# Mutations in a nanobody against a lipid-transfer protein

Our target is non-specific lipid-transfer protein-like 1 from Caenorhabditis elegans: MAFKSDVIFEEIKERIATDKEMVKKVGTSFRMTIAGADGKTKVWTIDAKSDTPYVGDDSSRPVEIEINIKDSDFIAIAAGKMKPDQAFMQGKMKLKGNIAKAMKLRTILDPKMLKAKL

Our starting binder is a nanobody: QVQLQESGGGLVQPGGSLRLSCAASGFTFSDDFMYWVRQAPEKGLEWVSTILPDGITIYYKDSVKGRFTVSRDNAKNTLYLQMNSLKPEDAAQYYCAKNLSVDLFSRGTKVYVKYRGQGTQVTVSS

A model of the two together, with the target as the first chain:
């Protein structure tokens, strides 16, 4: 089953490869577990910390931040309808790790930088 | 080195008020998220409030909303907590903190702080 967030992660993958300033501003790494409406999950790794920035399904890479979030809530953040800190405070984002670093998700999911129509 | 020093605790009656202060040094205070956390006897560390570097984006634990107000003075490197309408359940050692992490995957919310001061005691007695 395809997740609506897949296109967003593919765009993040492209951007992490080309936007060195964004990588520096983010400076951390995430494991994102996306929950679909059917209860199935998909896991993405975003590594903007190591010397080899990476977005993909390689869960063997160490990360600083672990996040569980519904596909629909992730899309809401990417569309600019909800901020990451609001999602956290409303319990829509389960988090393990440093809170300030986790909020760097705002930089990664900047609606102005995303090309995908949501 | 990061140094945080809390002050302003004391003994108050229920419904009373206290204002806590935290003097910070050894880091760029104006760039950092700052936190108030507290610990009651034989309890784990509990998050109370978060204030972002802008001094405007603020979050509170539900049980203190409307009674507590966090603020910061970035020019003086000082964090404040105004506590009004204090209740016996607010009695705790209060800590100013930086670099707060959570684990919301484990049973029971776990809060970890890398830096905190010695704390200041708030006692609420009938």
């Amino acid at each position: 089953m395809a997740f609506k967030s897949d296109v967003i992660f593919e765009e993040i993958k492209e951007r992490i490869a080309t936007d060195k300033e964004m990588v520096k501003k983010v400076g951390t790494s995430f494991r994102m577990t996306i929950a679909g409406a059917d209860g199935k999950t998909k896991v993405w790794t975003i590594d903007a910390k190591s010397d080899t920035p990476y977005v993909g399904d390689d869960s063997s890479r160490p990360v600083e931040i672990e996040i569980n979030i519904k596909d629909s809530d992730f899309i809401a953040i990417a569309a600019g309808k909800m901020k990451p800190d609001q999602a956290f405070m409303q319990g829509k984002m389960k988090l393990k790790g440093n809170i300030a670093k986790a909020m760097k998700l705002r930089t990664i999911l900047d609606p102005k930088m995303l090309k995908a129509k949501l | 080195q990061v140094q945080l020093q809390e002050s302003g605790g004391g003994l108050v009656q229920p419904g009373g008020s206290l204002r806590l202060s935290c003097a910070a040094s050894g880091f760029t205070f104006s760039d950092d998220f700052m936190y108030w956390v507290r610990q009651a006897p034989e309890k784990g560390l509990e998050w109370v409030s978060t204030i972002l570097p802008d001094g405007i984006t603020i979050y509170y634990k539900d049980s203190v909303k409307g009674r507590f107000t966090v603020s910061r003075d970035n020019a003086k490197n000082t964090l404040y907590l105004q506590m009004n309408s204090l209740k016996p359940e607010d009695a705790a050692q209060y800590y100013c903190a930086k670099n707060l992490s959570v684990d919301l995957f484990s049973r029971g919310t776990k809060v970890y702080v890398k830096y905190r001061g010695q704390g200041t005691q708030v006692t609420v007695s009938s």

The site spans helical target residues, including Asp85, Met89, Ile99 and Met103, and strand residues Glu66 to Asn68 and Lys94 to Asn98. The binder's CDR3 loop runs along that last stretch, while CDR1 and CDR2 face the helices. Numbering is sequential along each chain and follows no antibody scheme. Every structure and outcome here comes from computation, and none from a laboratory measurement.

1. We begin by changing the binder's valine 102 to alanine, in CDR3. The mutant is predicted to bind far worse, so the start remains our working design. Val102 rests against target Leu95 and Ile99 and shares a backbone hydrogen bond with Gly97. With alanine, no reliable binding arrangement emerges, so we can only infer that valine's branched, nonpolar side chain helps seat the loop.

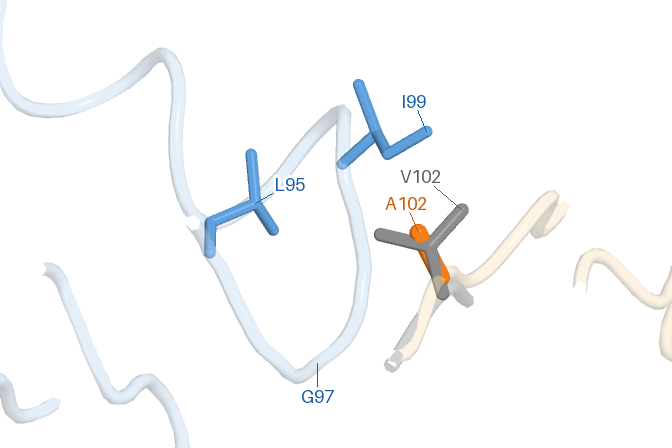
Valine 102 to alanine, with the old side chain gray, the new one orange, and target Leu95, Gly97 and Ile99 blue. In every panel, a dashed line is a polar contact in that particular model; the text goes by what most predictions agree on, which may be fewer bonds.

2. Next come tyrosine 59 to tryptophan in CDR2, with asparagine 99 to threonine and serine 101 to leucine in CDR3. Predicted binding is far worse, and we discard them. Trp59 keeps the hydrogen bond to target Asp85 but trades Met89 for Ile99 and Met103. Binder position 99 still only grazes target Asn98, while Leu101 loses serine's hydrogen bond to that residue's backbone. Either loss could matter.

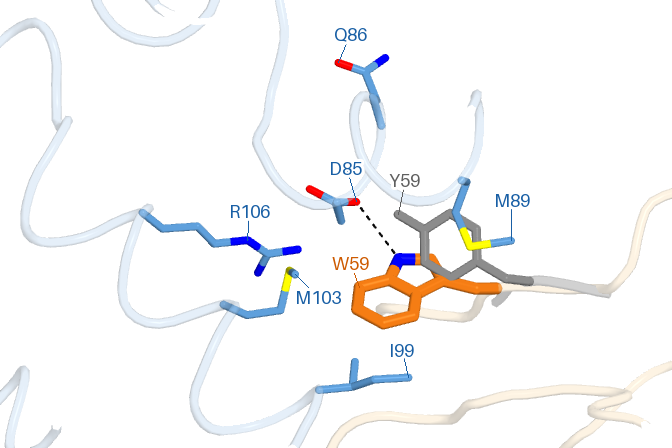
Tyrosine 59 to tryptophan, with target Asp85, Met89, Ile99 and Met103.

3. Now we combine phenylalanine 33 to tryptophan in CDR1, threonine 57 to histidine in CDR2, and serine 101 to asparagine. This mutant is predicted to bind worse and is dropped. Trp33 adds contact with target Ile99, Asn101 preserves the hydrogen bond to target Asn98, and His57 gives up only a faint touch on target Asp85. The contacts do not explain the decline.

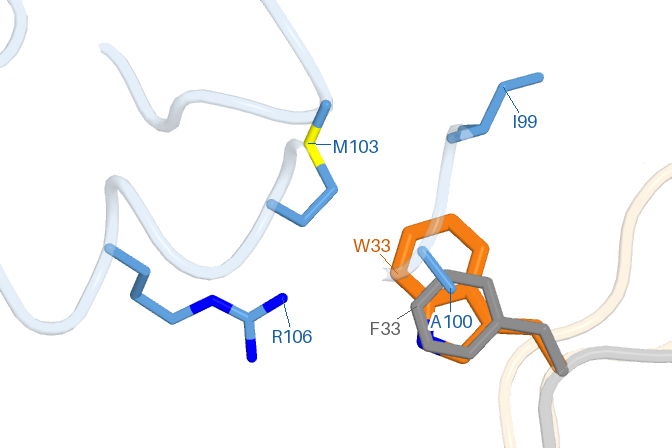
Phenylalanine 33 to tryptophan, with target Ile99, Ala100 and Met103.

4. Changing tyrosine 59 to lysine leaves predicted binding about the same, and tyrosine stays. Despite its positive charge, Lys59 loses contact with target Asp85, keeping only Met89. Elsewhere, binder Tyr35, Thr50 and Leu52 gain contacts while Phe33, Trp47 and Leu100 each lose one, so the rearrangement may balance out.

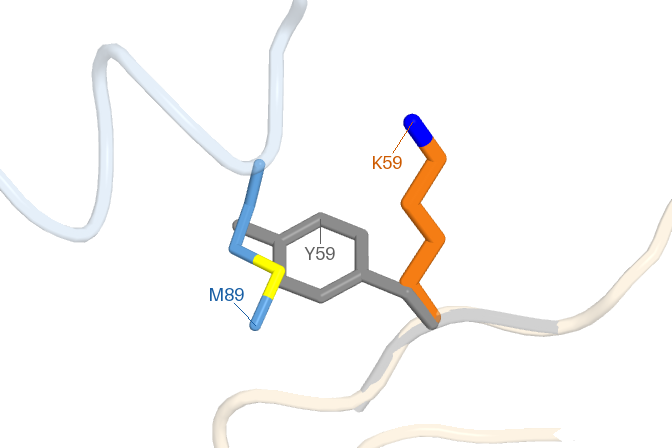
Tyrosine 59 to lysine near target Met89, with the old binder laid onto the new pose.

5. With isoleucine 58 to lysine, in CDR2, the mutant is predicted to bind about as well, and we leave it aside. Neither side chain holds a lasting contact with the target, which may explain the tolerance. The binder's CDR3 sheds some packing against target Phe88 and Lys96 at no evident cost.

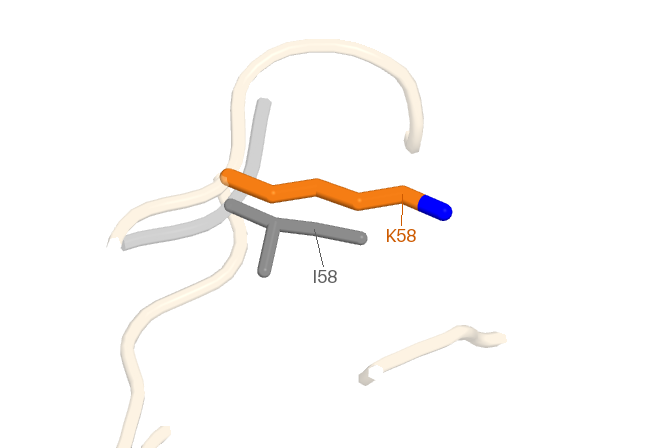
Isoleucine 58 to lysine, with no target residue close enough to draw.

6. Also in CDR2, we try leucine 52 to phenylalanine. It is predicted to bind slightly better and becomes the working design. Leucine has no stable partner, whereas the larger aromatic ring reaches target Met103, plausibly covering more nonpolar surface. Binder Asn99 also gains a hydrogen bond to target Asn98.

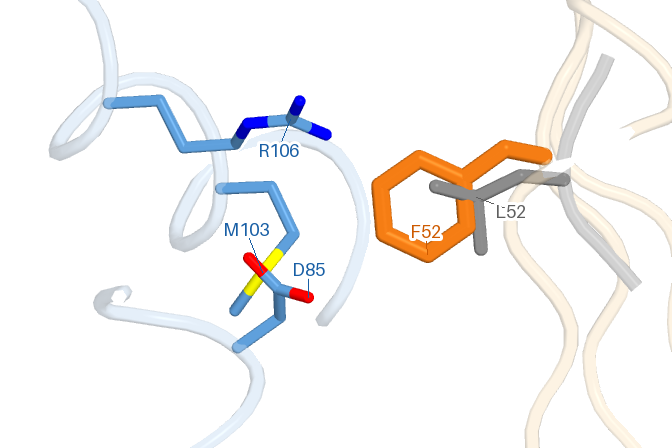
Leucine 52 to phenylalanine, with target Asp85, Met103 and Arg106.

7. Back in CDR3, leucine 104 to glutamine makes little difference to predicted binding and is not adopted. Gln104 gives up packing against target Phe88, but keeps the backbone pairing with target Leu95 and adds a hydrogen bond to that backbone. A polar contact may be compensating for a greasy one. Other contacts shift too, with binder Phe52 leaving target Met103.

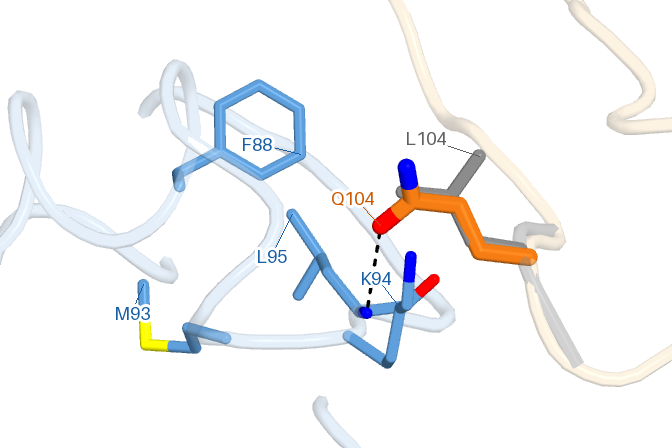
Leucine 104 to glutamine, with target Phe88, Met93, Lys94 and Leu95.

8. Here phenylalanine 33 to methionine joins isoleucine 58 to lysine and leucine 104 to glutamine. The combination is predicted to bind slightly better, and all three enter the working design. Met33 keeps target Ala100 but loses Met103, and Gln104 makes the same exchange as before. Two of these mutations look neutral alone, but Met33 has no separate test, and the contacts offer no clear cause.

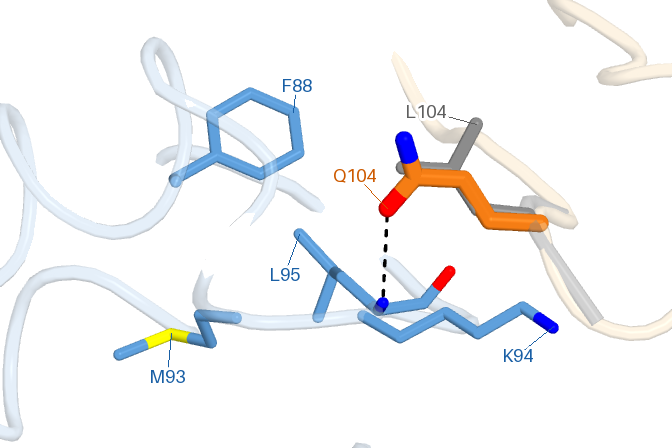
Leucine 104 to glutamine in the combined mutant, beside target Phe88, Lys94 and Leu95.

9. Take leucine 100 to methionine, in CDR3. Predicted binding holds level, so the working design stands. Both nonpolar side chains lie against target Ile99, and the backbone hydrogen bond to it survives, suggesting that either suits this spot. Binder Met33 also reaches target Ile99, while binder Asp103 loses its salt bridge to target Lys96.

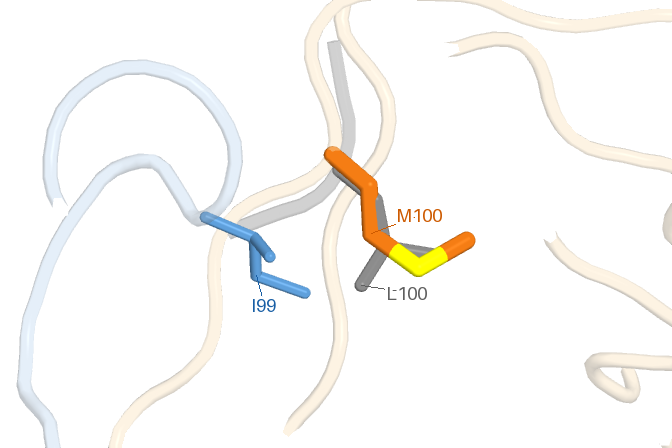
Leucine 100 to methionine, beside target Ile99.

10. We now change tyrosine 35 to leucine in CDR1, phenylalanine 52 to arginine, and tyrosine 59 to tryptophan. The result is predicted to bind worse and is discarded. Arg52 forms a salt bridge with target Asp85 but abandons Met103. Trp59 retains only target Met89, Leu35 loses its glancing contacts, and binder Val102 leaves target Ile99. The new charge pair apparently cannot repay the lost packing, though we cannot blame one mutation.

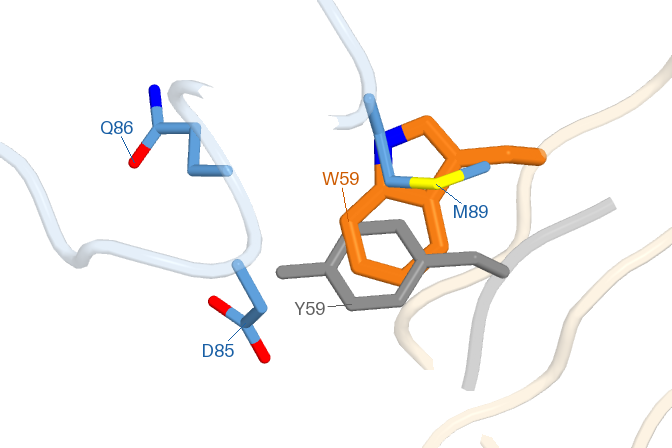
Tyrosine 59 to tryptophan, with target Asp85, Gln86 and Met89.

11. Consider threonine 28 to proline in CDR1, isoleucine 56 to arginine in CDR2, and leucine 100 to methionine. This mutant is predicted to bind better and becomes the working design. Binder positions 28 and 56 make no persistent target contact before or after, and Met100 meets target Ile99 just as leucine does. The contacts leave the gain unexplained; proline might stiffen its loop, but that is conjecture.

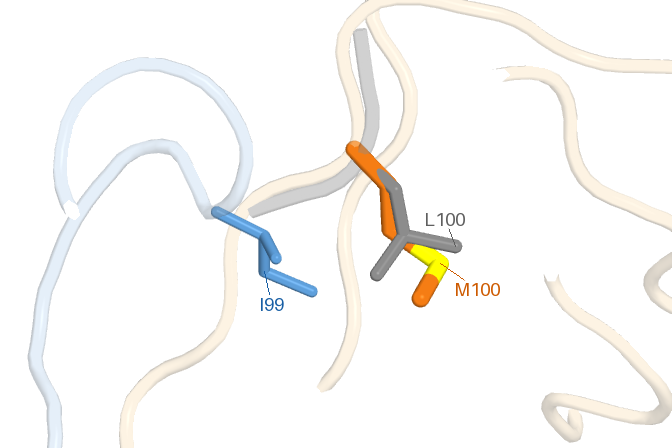
Leucine 100 to methionine in the combined mutant, with target Ile99.

12. Within CDR3, we make asparagine 99 to aspartate, phenylalanine 105 to aspartate, and lysine 110 to arginine. Predicted binding barely moves, and none is kept. Phe105 spreads across target Glu66 to Asn68 and Lys94 to Lys96, and Asp105 loses all of that, while the other two positions stay peripheral. The salt bridge to target Lys96 goes too, as does binder Phe52's contact with target Met103. A broad contact, it seems, need not be an essential one.

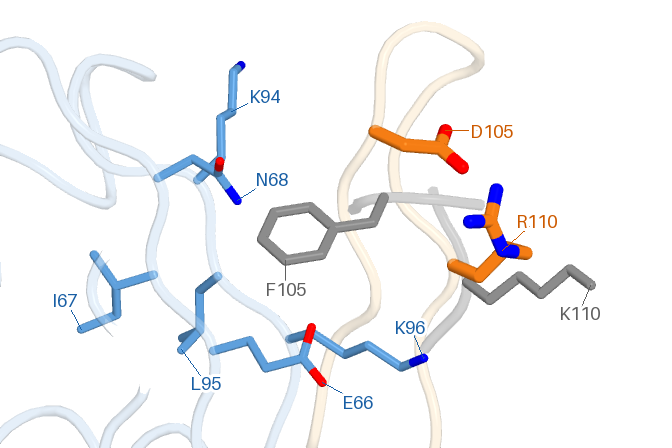
Phenylalanine 105 to aspartate and lysine 110 to arginine, with target Glu66 to Asn68 and Lys94 to Lys96.

13. Asparagine 99 to aspartate and phenylalanine 105 to aspartate now come with arginine 107 to serine, also in CDR3. The mutant is predicted to bind much like the working design, which we retain. Neither residue at binder position 107 engages the target. The ring's contacts and the salt bridge to target Lys96 vanish again, strengthening the inference that they are dispensable.

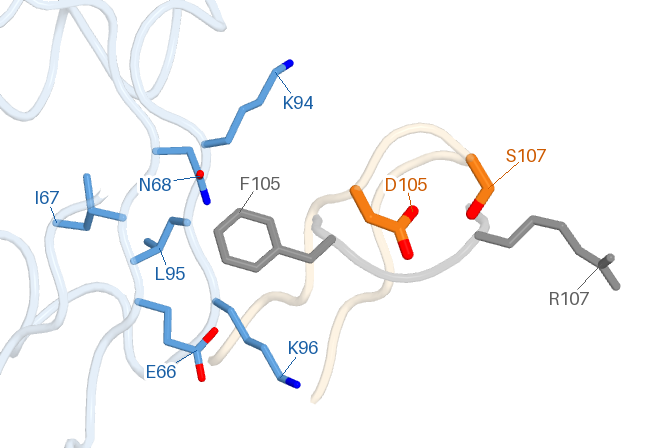
Phenylalanine 105 to aspartate and arginine 107 to serine, with target Glu66 to Asn68 and Lys94 to Lys96.

14. Next are proline 28 to threonine, serine 101 to aspartate, and arginine 107 to proline. Predicted binding is slightly worse, so we pass them over. Asp101 hydrogen-bonds to target Asn98, but serine's bond to that backbone is gone, as is the salt bridge to target Lys96. Binder positions 28 and 107 remain out of contact, though removing or adding proline could reshape a loop. We cannot separate these effects.

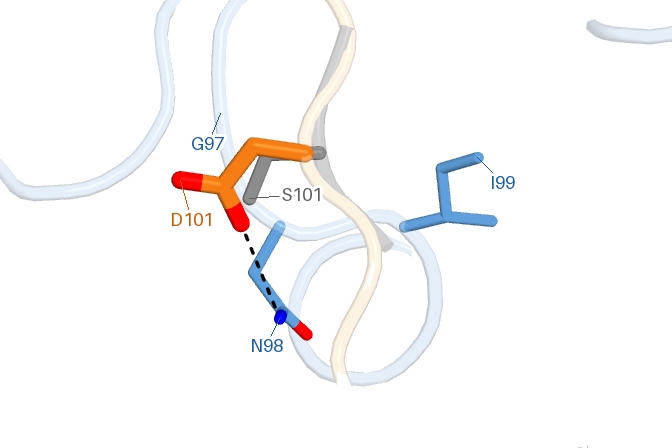
Serine 101 to aspartate, with target Gly97, Asn98 and Ile99.

15. We combine aspartate 32 to glutamate in CDR1, arginine 56 to isoleucine, and methionine 100 to leucine. This mutant is predicted to bind about equally well, and the working design is unchanged. Binder positions 32 and 56 have no steady partners, and Leu100 keeps the contacts with target Ile99. Undoing two mutations from mutant 11 thus costs little, which hints at a role for binder Pro28 without isolating it.

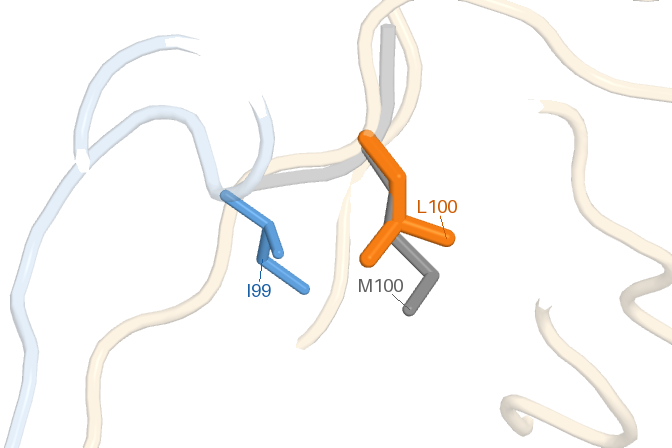
Methionine 100 to leucine, beside target Ile99.

The best design overall is mutant 11: QVQLQESGGGLVQPGGSLRLSCAASGFPFSDDMMYWVRQAPEKGLEWVSTIFPDGRTKYYKDSVKGRFTVSRDNAKNTLYLQMNSLKPEDAAQYYCAKNMSVDQFSRGTKVYVKYRGQGTQVTVSS

It carries Pro28, Met33, Phe52, Arg56, Lys58, Met100 and Gln104. It is predicted to bind far better than the start, with moderate confidence in the modelled interface.

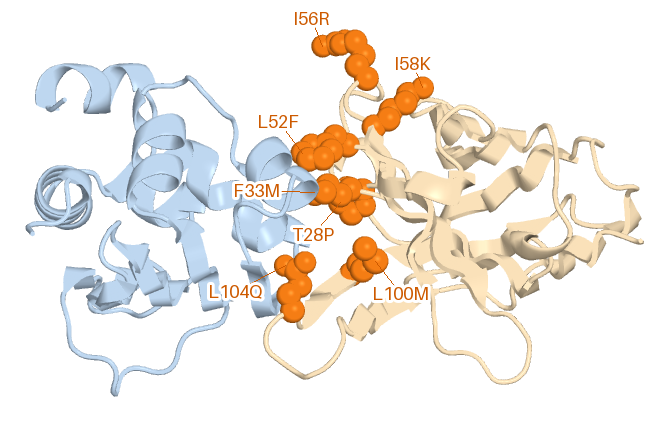
The final complex, with the target pale blue, the binder pale orange, and side chains that differ from the start as orange spheres.

So what does this target want? The predictions favor a CDR3 whose backbone at positions 100, 102 and 104 pairs with target Ile99, Gly97 and Leu95. They favor valine at binder position 102, and accept leucine or methionine at 100 and leucine or glutamine at 104. Small, polar serine is the safest choice at 101, since every replacement appears in a poorer mutant, though always alongside other mutations.

Against the helices, the predictions favor phenylalanine at binder position 52, reaching target Met103, while binder Trp47 and Tyr59 cover target Met89 and binder Met33 meets target Ala100. The binder's Phe105 ring and Asp103 salt bridge appear optional. Above all, the predictions argue against shrinking Val102 to alanine and, less firmly, against combinations that put tryptophan at binder positions 33 or 59 or arginine at 52.